# Minibinder design review: restriction endonuclease subunit R

The target is restriction endonuclease subunit R from Bacteroidota.

Target sequence: MSQIDLLKYSQEVKISKVEGKSYIYDVIRKKDIVLQPEELVRQCAVLYLIHELEISKNLIRVEKGIKVNGLFRRCDIIVYDRNGIPLLIVECKRPNQAVNQKVFNQIAMYNIPLQVPYLMLTNGSTNYFCSINFEESNYKFLEELPKYEKLNGKS

Starting binder: QILEFFKELKDDPEFLELYEKLKEDPSQKNFFKIITRMAEKYFSVYGDDMDAFEDAFDELFDEIDFTEENIAKKFAEKIDEYLEKAQ

A model of the two together, with the target as the first chain:
Amino acid sequence: MSQIDLLKYSQEVKISKVEGKSYIYDVIRKKDIVLQPEELVRQCAVLYLIHELEISKNLIRVEKGIKVNGLFRRCDIIVYDRNGIPLLIVECKRPNQAVNQKVFNQIAMYNIPLQVPYLMLTNGSTNYFCSINFEESNYKFLEELPKYEKLNGKS
Amino acid sequence: QILEFFKELKDDPEFLELYEKLKEDPSQKNFFKIITRMAEKYFSVYGDDMDAFEDAFDELFDEIDFTEENIAKKFAEKIDEYLEKAQ
């Protein structure tokens, strides 16, 4: 579990108001999205990946239906390695939604068949991270994710 | 749907071997292996949809009161319950 406050990036998001509705700019999809609590968390998480983990925008996709190892999955955020292979999946929850070890254990278990080496769960203020090693048949909970160069390093 | 899936699992020799190993050694490694086999079997029977797999197993996992260090053991106990029901 990590207490890194991703919502600090809420000061960097671009919010606009049109006809009484608020919109948040999605830097990956390059369009305004209706502002909802989960969307704020998602955009803050994207900025975290870019600024803290130094991941290039072109390696990030949001709300993407993908096929991974023949299996269909809809992902909140997915990060690719430089060969176009899924490297990290991030699941986003609303800020008021409790995230705990039980929720994260279930997400980690469901992602074992996908063989994506890194997972993250966040509600913006509470974060969980893990790595999955398919060849050794294990997973390991992390206190933080390494920067992209190490994520994309040989494992 | 989960009970029907366990009827498929009880006739799968690879699953049964992993289930016995998990009972003898409820380790993270054996937990990882049995989850992988269950997913492979589920997809061969019902199709390649990860979200459907998660939905089918949500009830099973919500019934488990487990800690980090005992996930494999609790999972083995739940499998045993569903195999009994599937007979």

All structures and changes in binding here are computational predictions, and none has been confirmed by measurement.

## Helix 3 and the surface around target I112

Once F is swapped for R at position 32, the binder is predicted to grip the target more loosely than the parent, here the starting design. F32, on the binder's third helix, nestles among target I112, I132, S137 and N138. The mutant cannot be placed reliably on the target, probably because a charged side chain is poorly suited to covering the two isoleucines.

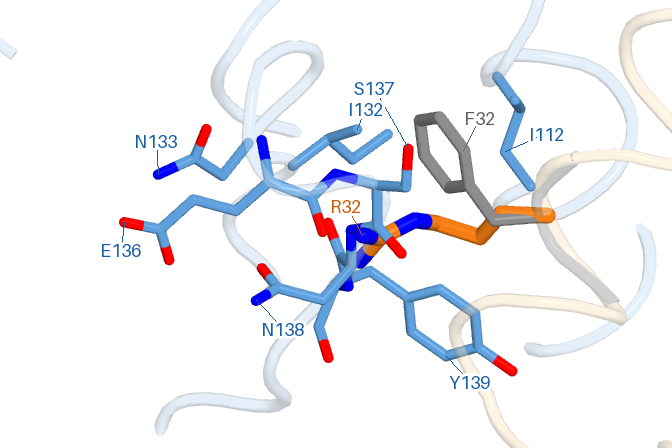
F to R at position 32, overlaid on the parent's pose near target I112, I132, S137 and N138, with the old side chain gray, the new one orange and target residues blue. Here and below, any dashes link polar atoms that lie close in one sampled model; the text follows the consensus of the predictions, so the two can differ.

For F to W at position 32, the predicted call is weakened binding. Again no trustworthy arrangement of the complex emerges. Tryptophan keeps the aromatic character, so its larger ring system may simply need more room than the site offers.

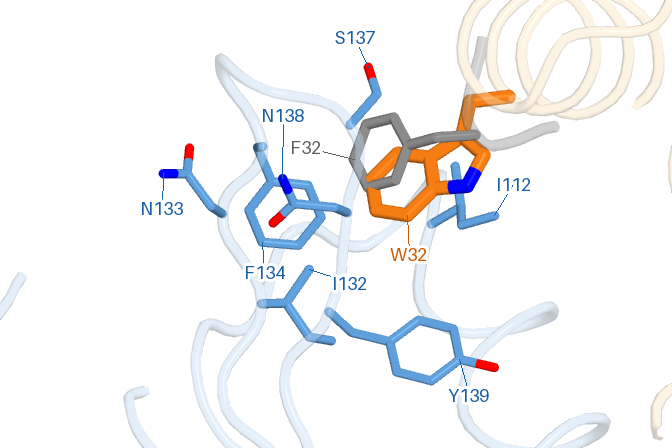
F to W at position 32, beside target I112, I132, S137 and N138.

The model's verdict on F to V at position 32 is essentially unaltered binding. Valine still meets target I112 and S137, giving up I132 and N138 while picking up Y139. Elsewhere, binder M50 gains target F72 and some contacts with target M109 and Y110 lapse. A smaller hydrophobic group apparently suffices, but the parent keeps F32.

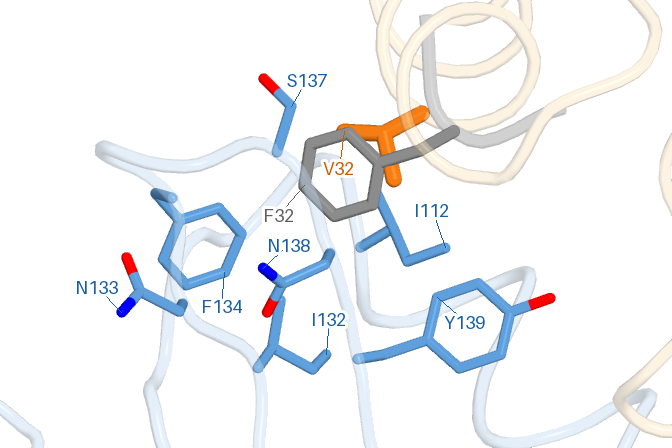
F to V at position 32, near target I112, I132, S137 and Y139.

A mutant combining F to G at position 32 with F to K at position 66 is predicted to bind more weakly than the parent. Glycine leaves nothing to cover target I112 and I132, and lysine puts a charge in the binder loop where F66 lay against target N105 and M109. The binding mode becomes uncertain, and either swap could be responsible.

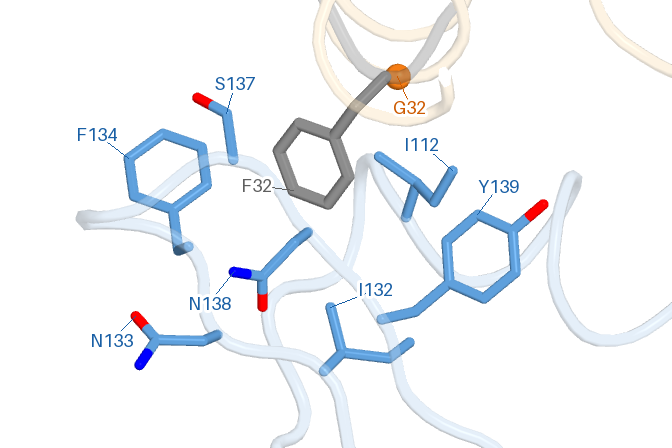
F to G at position 32, overlaid on the parent's pose among target I112, I132, S137 and N138.

With T to R at position 36 and D to P at position 48, the binder is expected to grip far more tightly than the parent. T36 only grazes target I112, whereas arginine lies along it and hydrogen-bonds to the backbone of target F134. In the loop after helix 3, D48 rested on target L71, and proline just brushes G70 and L71. Binder F43 gains target P113 and the binder's I64 and F66 engage target K102, while some contacts with target Q106, M109 and Y110 go.

Arginine's reach is a plausible cause, but so is a stiffer loop, and the swaps are not separated. Both carry forward in the new parent.

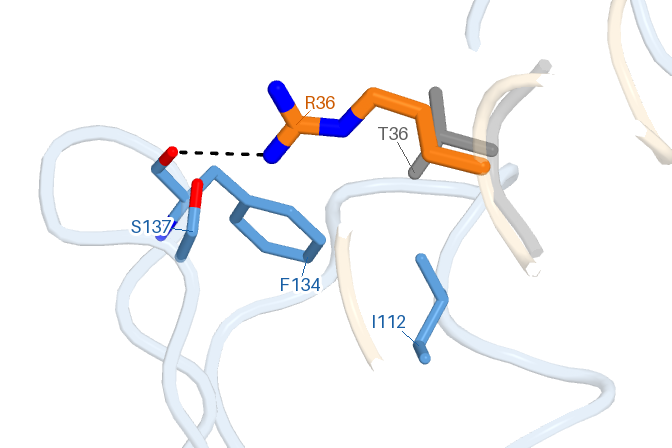
T to R at position 36, with target I112, F134 and S137.

## Helix 4 and the surface around target Y110

Swapping E for R at position 54 gives a prediction of weakened binding. E54, on the binder's fourth helix, forms a salt bridge with target R73 and leans on target Y110. Arginine preserves the Y110 contact but brings a positive charge close to R73, so repulsion in place of attraction is the likely cost.

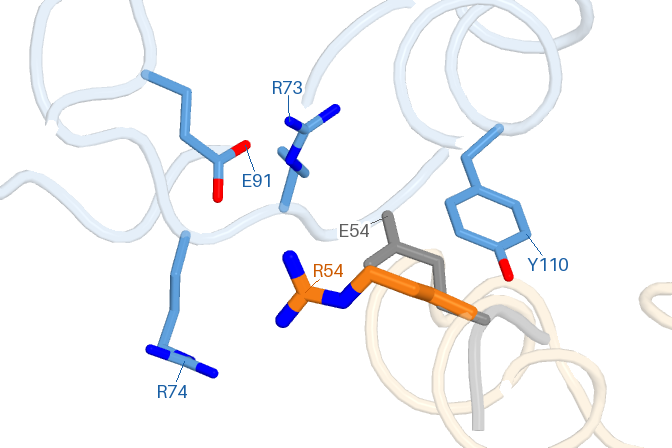
E to R at position 54, facing target R73 and Y110.

Modelling M to Y at position 50 points to impaired binding. Binder M50 fits against the hydrophobic target residues L71, F72 and L114. Tyrosine keeps L114 but trades the others for R73 and Y110, including a hydrogen bond to the Y110 backbone. The flexible methionine seems to suit this surface better than a rigid ring with a polar tip.

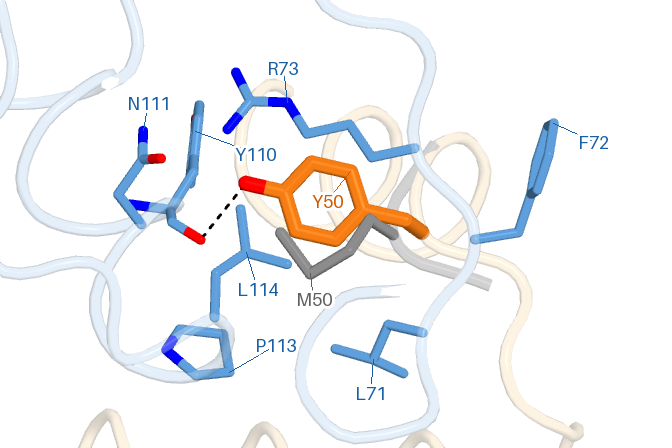
M to Y at position 50, among target L71, F72, R73, Y110 and L114.

The mutant with F to L at position 61 binds more weakly than the parent in the prediction. Binder F61 lies over target Q106 and M109; leucine retains both and adds Y110. The contacts do not explain the loss, though a flat ring may cover this helical surface better.

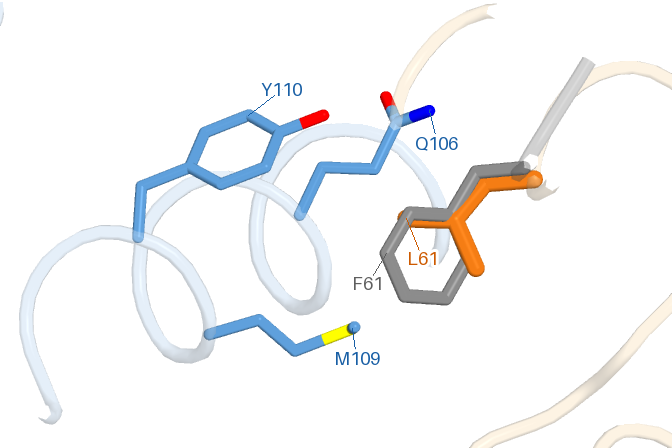
F to L at position 61, against target Q106, M109 and Y110.

Once F to V at position 43 is paired with M to Y at position 50, the predicted grip is far looser than the parent's. F43, on helix 3, spans target L71 and P113, while valine reaches only L71. Y50 touches target L71, R73, Y110 and L114 and hydrogen-bonds to the backbones of F72 and Y110, but binder E54 loses its salt bridge to target R73. Since the tyrosine alone costs less on this same parent, shortening position 43 probably adds to the damage.

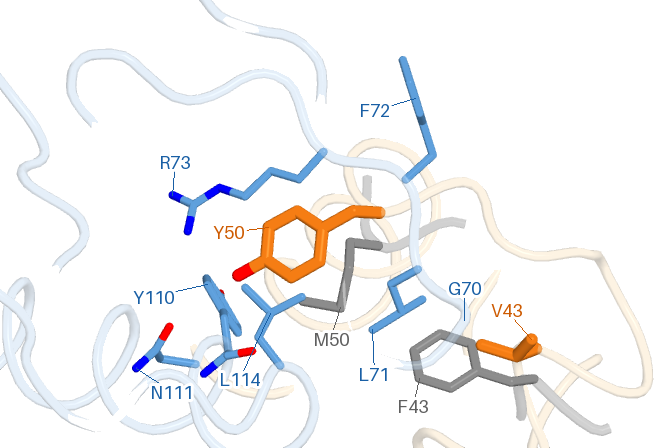
The mutant with M to Y at position 50 and F to V at position 43, near target L71, F72, R73 and Y110.

## Helix 3 and the target's F134 to Y139 stretch

For Q to V at position 28, the computed call is weakened binding. Binder Q28 sits against the target strand at N138 and Y139 and hydrogen-bonds to the Y139 backbone. Valine touches the same residues but has no polar group to make that bond, a likely reason for the decline. Other contacts shift too, and a new salt bridge between binder D51 and target R74 does not compensate.

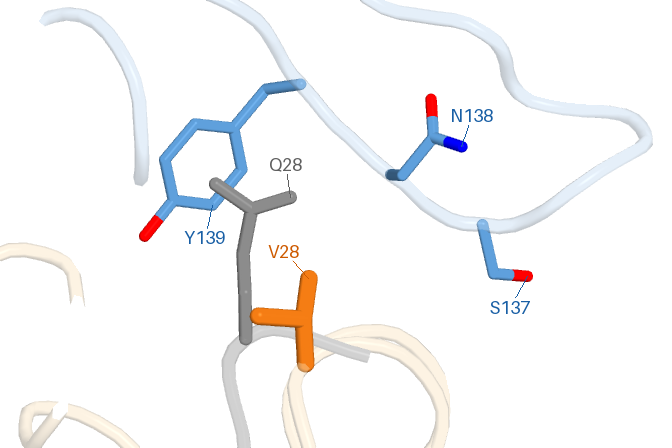
Q to V at position 28, beside target S137, N138 and Y139.

The model reports impaired binding for R to K at position 36. Lysine keeps the charge but only skims target I112 and Q115, losing arginine's close fit to I112 and its hydrogen bond to the F134 backbone. Backbone hydrogen bonds involving target Y110 and K102 also disappear. This suggests that arginine's length and broad guanidinium group matter beyond its charge.

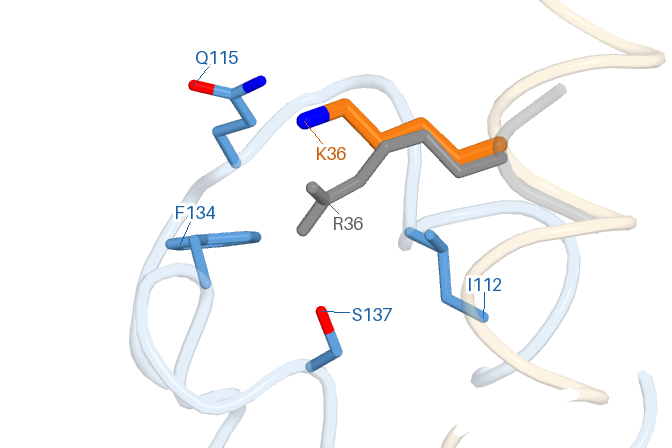
R to K at position 36, near target I112, Q115 and F134.

## Helix 4 and the loop that follows

A mutant carrying F to W at position 53 is predicted to bind more strongly than the parent. Binder F53 rests on target Y110. Tryptophan keeps that contact and adds a hydrogen bond to the Y110 backbone, presumably through the ring NH that phenylalanine lacks. Binder E54 takes over hydrogen bonding to Y110 from D58, binder F57 replaces F61 against target M109, and binder I71 meets target N105. Combining aromatic contact with a donor appears to suit this spot, and W53 joins the parent.

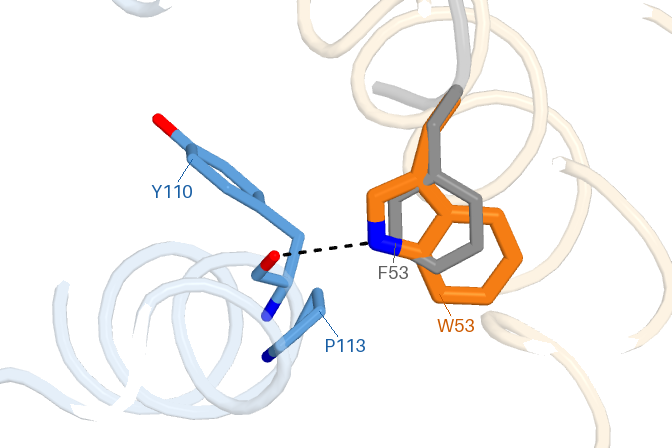
F to W at position 53, with target Y110 and P113.

With M to Y at position 50 and D to G at position 58, the binder is expected to hold the target more loosely than this parent. Tyrosine gives up methionine's contacts with target L71 and F72 for Y110 and its backbone. Glycine removes D58's hydrogen bond to target Q106, leaving only a glancing contact. The salt bridge from binder E54 to target R73 also goes. This mutant alone cannot apportion the effect.

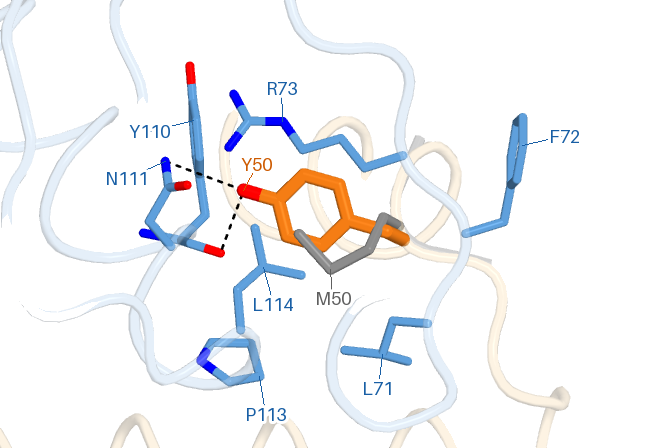
M to Y at position 50 in the double mutant, among target L71, F72, R73 and Y110.

For M to Y at position 50 by itself, the predicted call is greatly weakened binding. Tyrosine again leaves target L71 and F72, although it hydrogen-bonds to the backbones of both Y110 and N111. Such bonds evidently do not repay the loss of methionine's fit. The preceding double mutant suffers less, which points to the tyrosine as its liability.

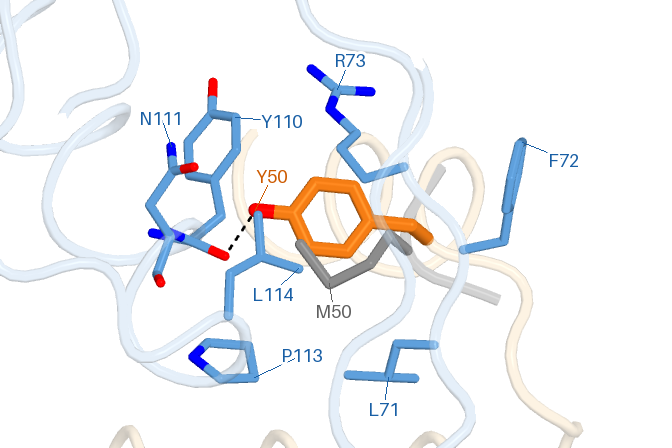
M to Y at position 50, near target L71, F72, Y110 and N111.

Modelling T to L at position 67 indicates impaired binding. Neither residue makes lasting contact with the target from this loop after helix 4, although binder I71 loses its contact with target N105. A change in loop shape is possible, but direct contacts offer no explanation.

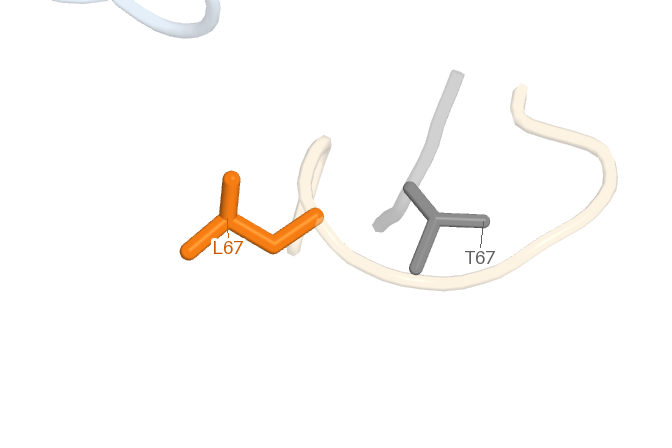
T to L at position 67, with no target residue near enough to draw.

Evaluated on the W53 parent, F to L at position 61 is predicted to bind more weakly. Both side chains touch target Q106. Around them, binder D58 loses its hydrogen bond to Q106, and binder I71 moves from target N105 to M109. Leucine falls short on both parents without losing a partner of its own, which suggests a preference for the ring's shape.

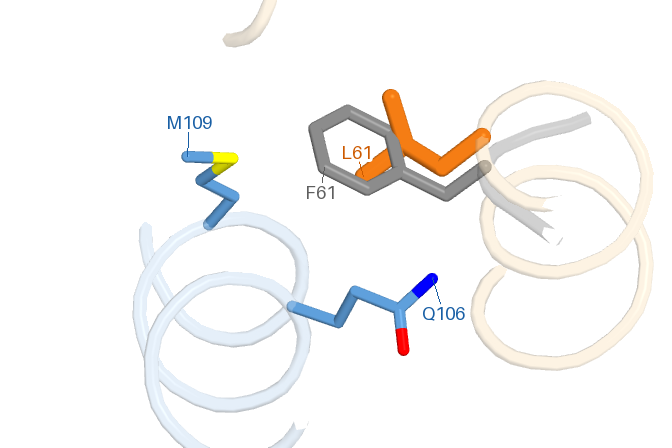
F to L at position 61, beside target Q106 and M109.

Once E is shortened to D at position 54, the modelled grip is far looser than the parent's. Aspartate keeps the salt bridge to target R73 but loses both the hydrogen bond and the close contact with target Y110. Binder D58 turns from target Q106 to Y110 without making up the difference. Glutamate's extra methylene seems to let it serve R73 and Y110 together.

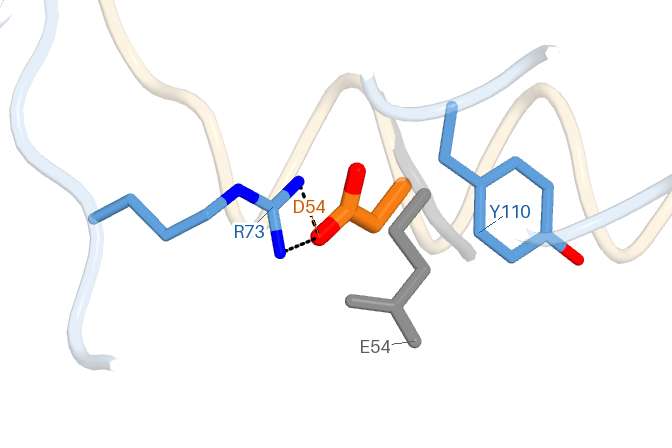
E to D at position 54, facing target R73 and Y110.

For D to G at position 58 alone, the predicted call is improved binding. The hydrogen bond to target Q106 goes and glycine scarcely meets that residue, while binder F61 gains target N105. The contacts explain little here; removing a carboxylate that is costly to bury, or letting the helices settle closer, might help. The swap is kept.

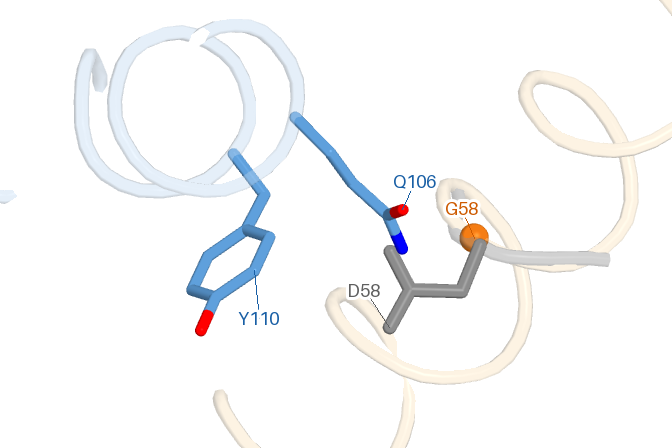
D to G at position 58, near target Q106 and Y110.

## What this target wants

The best design overall carries T to R at position 36, D to P at position 48, F to W at position 53 and D to G at position 58. It is predicted to bind far better than the starting design, with a confidently modelled interface.

Final binder: QILEFFKELKDDPEFLELYEKLKEDPSQKNFFKIIRRMAEKYFSVYGPDMDAWEDAFGELFDEIDFTEENIAKKFAEKIDEYLEKAQ

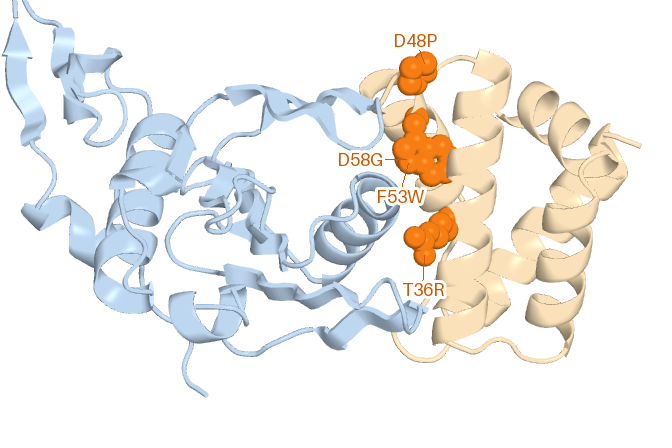
The whole final complex, with the target pale blue, the binder pale orange and the side chains that differ from the start as orange spheres.

On binder helix 3, the predictions favor a moderately sized hydrophobic residue at position 32 against target I112, with F or V acceptable and R or W disfavored. Position 28 prefers glutamine, which can bond to the target's Y139 backbone. Position 36 prefers arginine to lysine and stays against target I112, although its F134 hydrogen bond is absent from the final model. F43 appears worth keeping across target L71 and P113. The following loop accepts P48, whose own contribution is unknown.

On helix 4, the predictions center on target Y110 and R73. They favor tryptophan at position 53 for aromatic contact plus a backbone hydrogen bond, and glutamate at position 54 for both negative charge and reach. Flexible, hydrophobic M50 suits target L71, F72 and L114. Near target N105 and Q106, glycine is preferred to aspartate at position 58, and phenylalanine to leucine at position 61.

The predictions argue against a positive charge facing target R73, a shorter acid at position 54, tyrosine at position 50 despite its extra hydrogen bonds, and leucine at position 67, even though that loop position lies away from the target.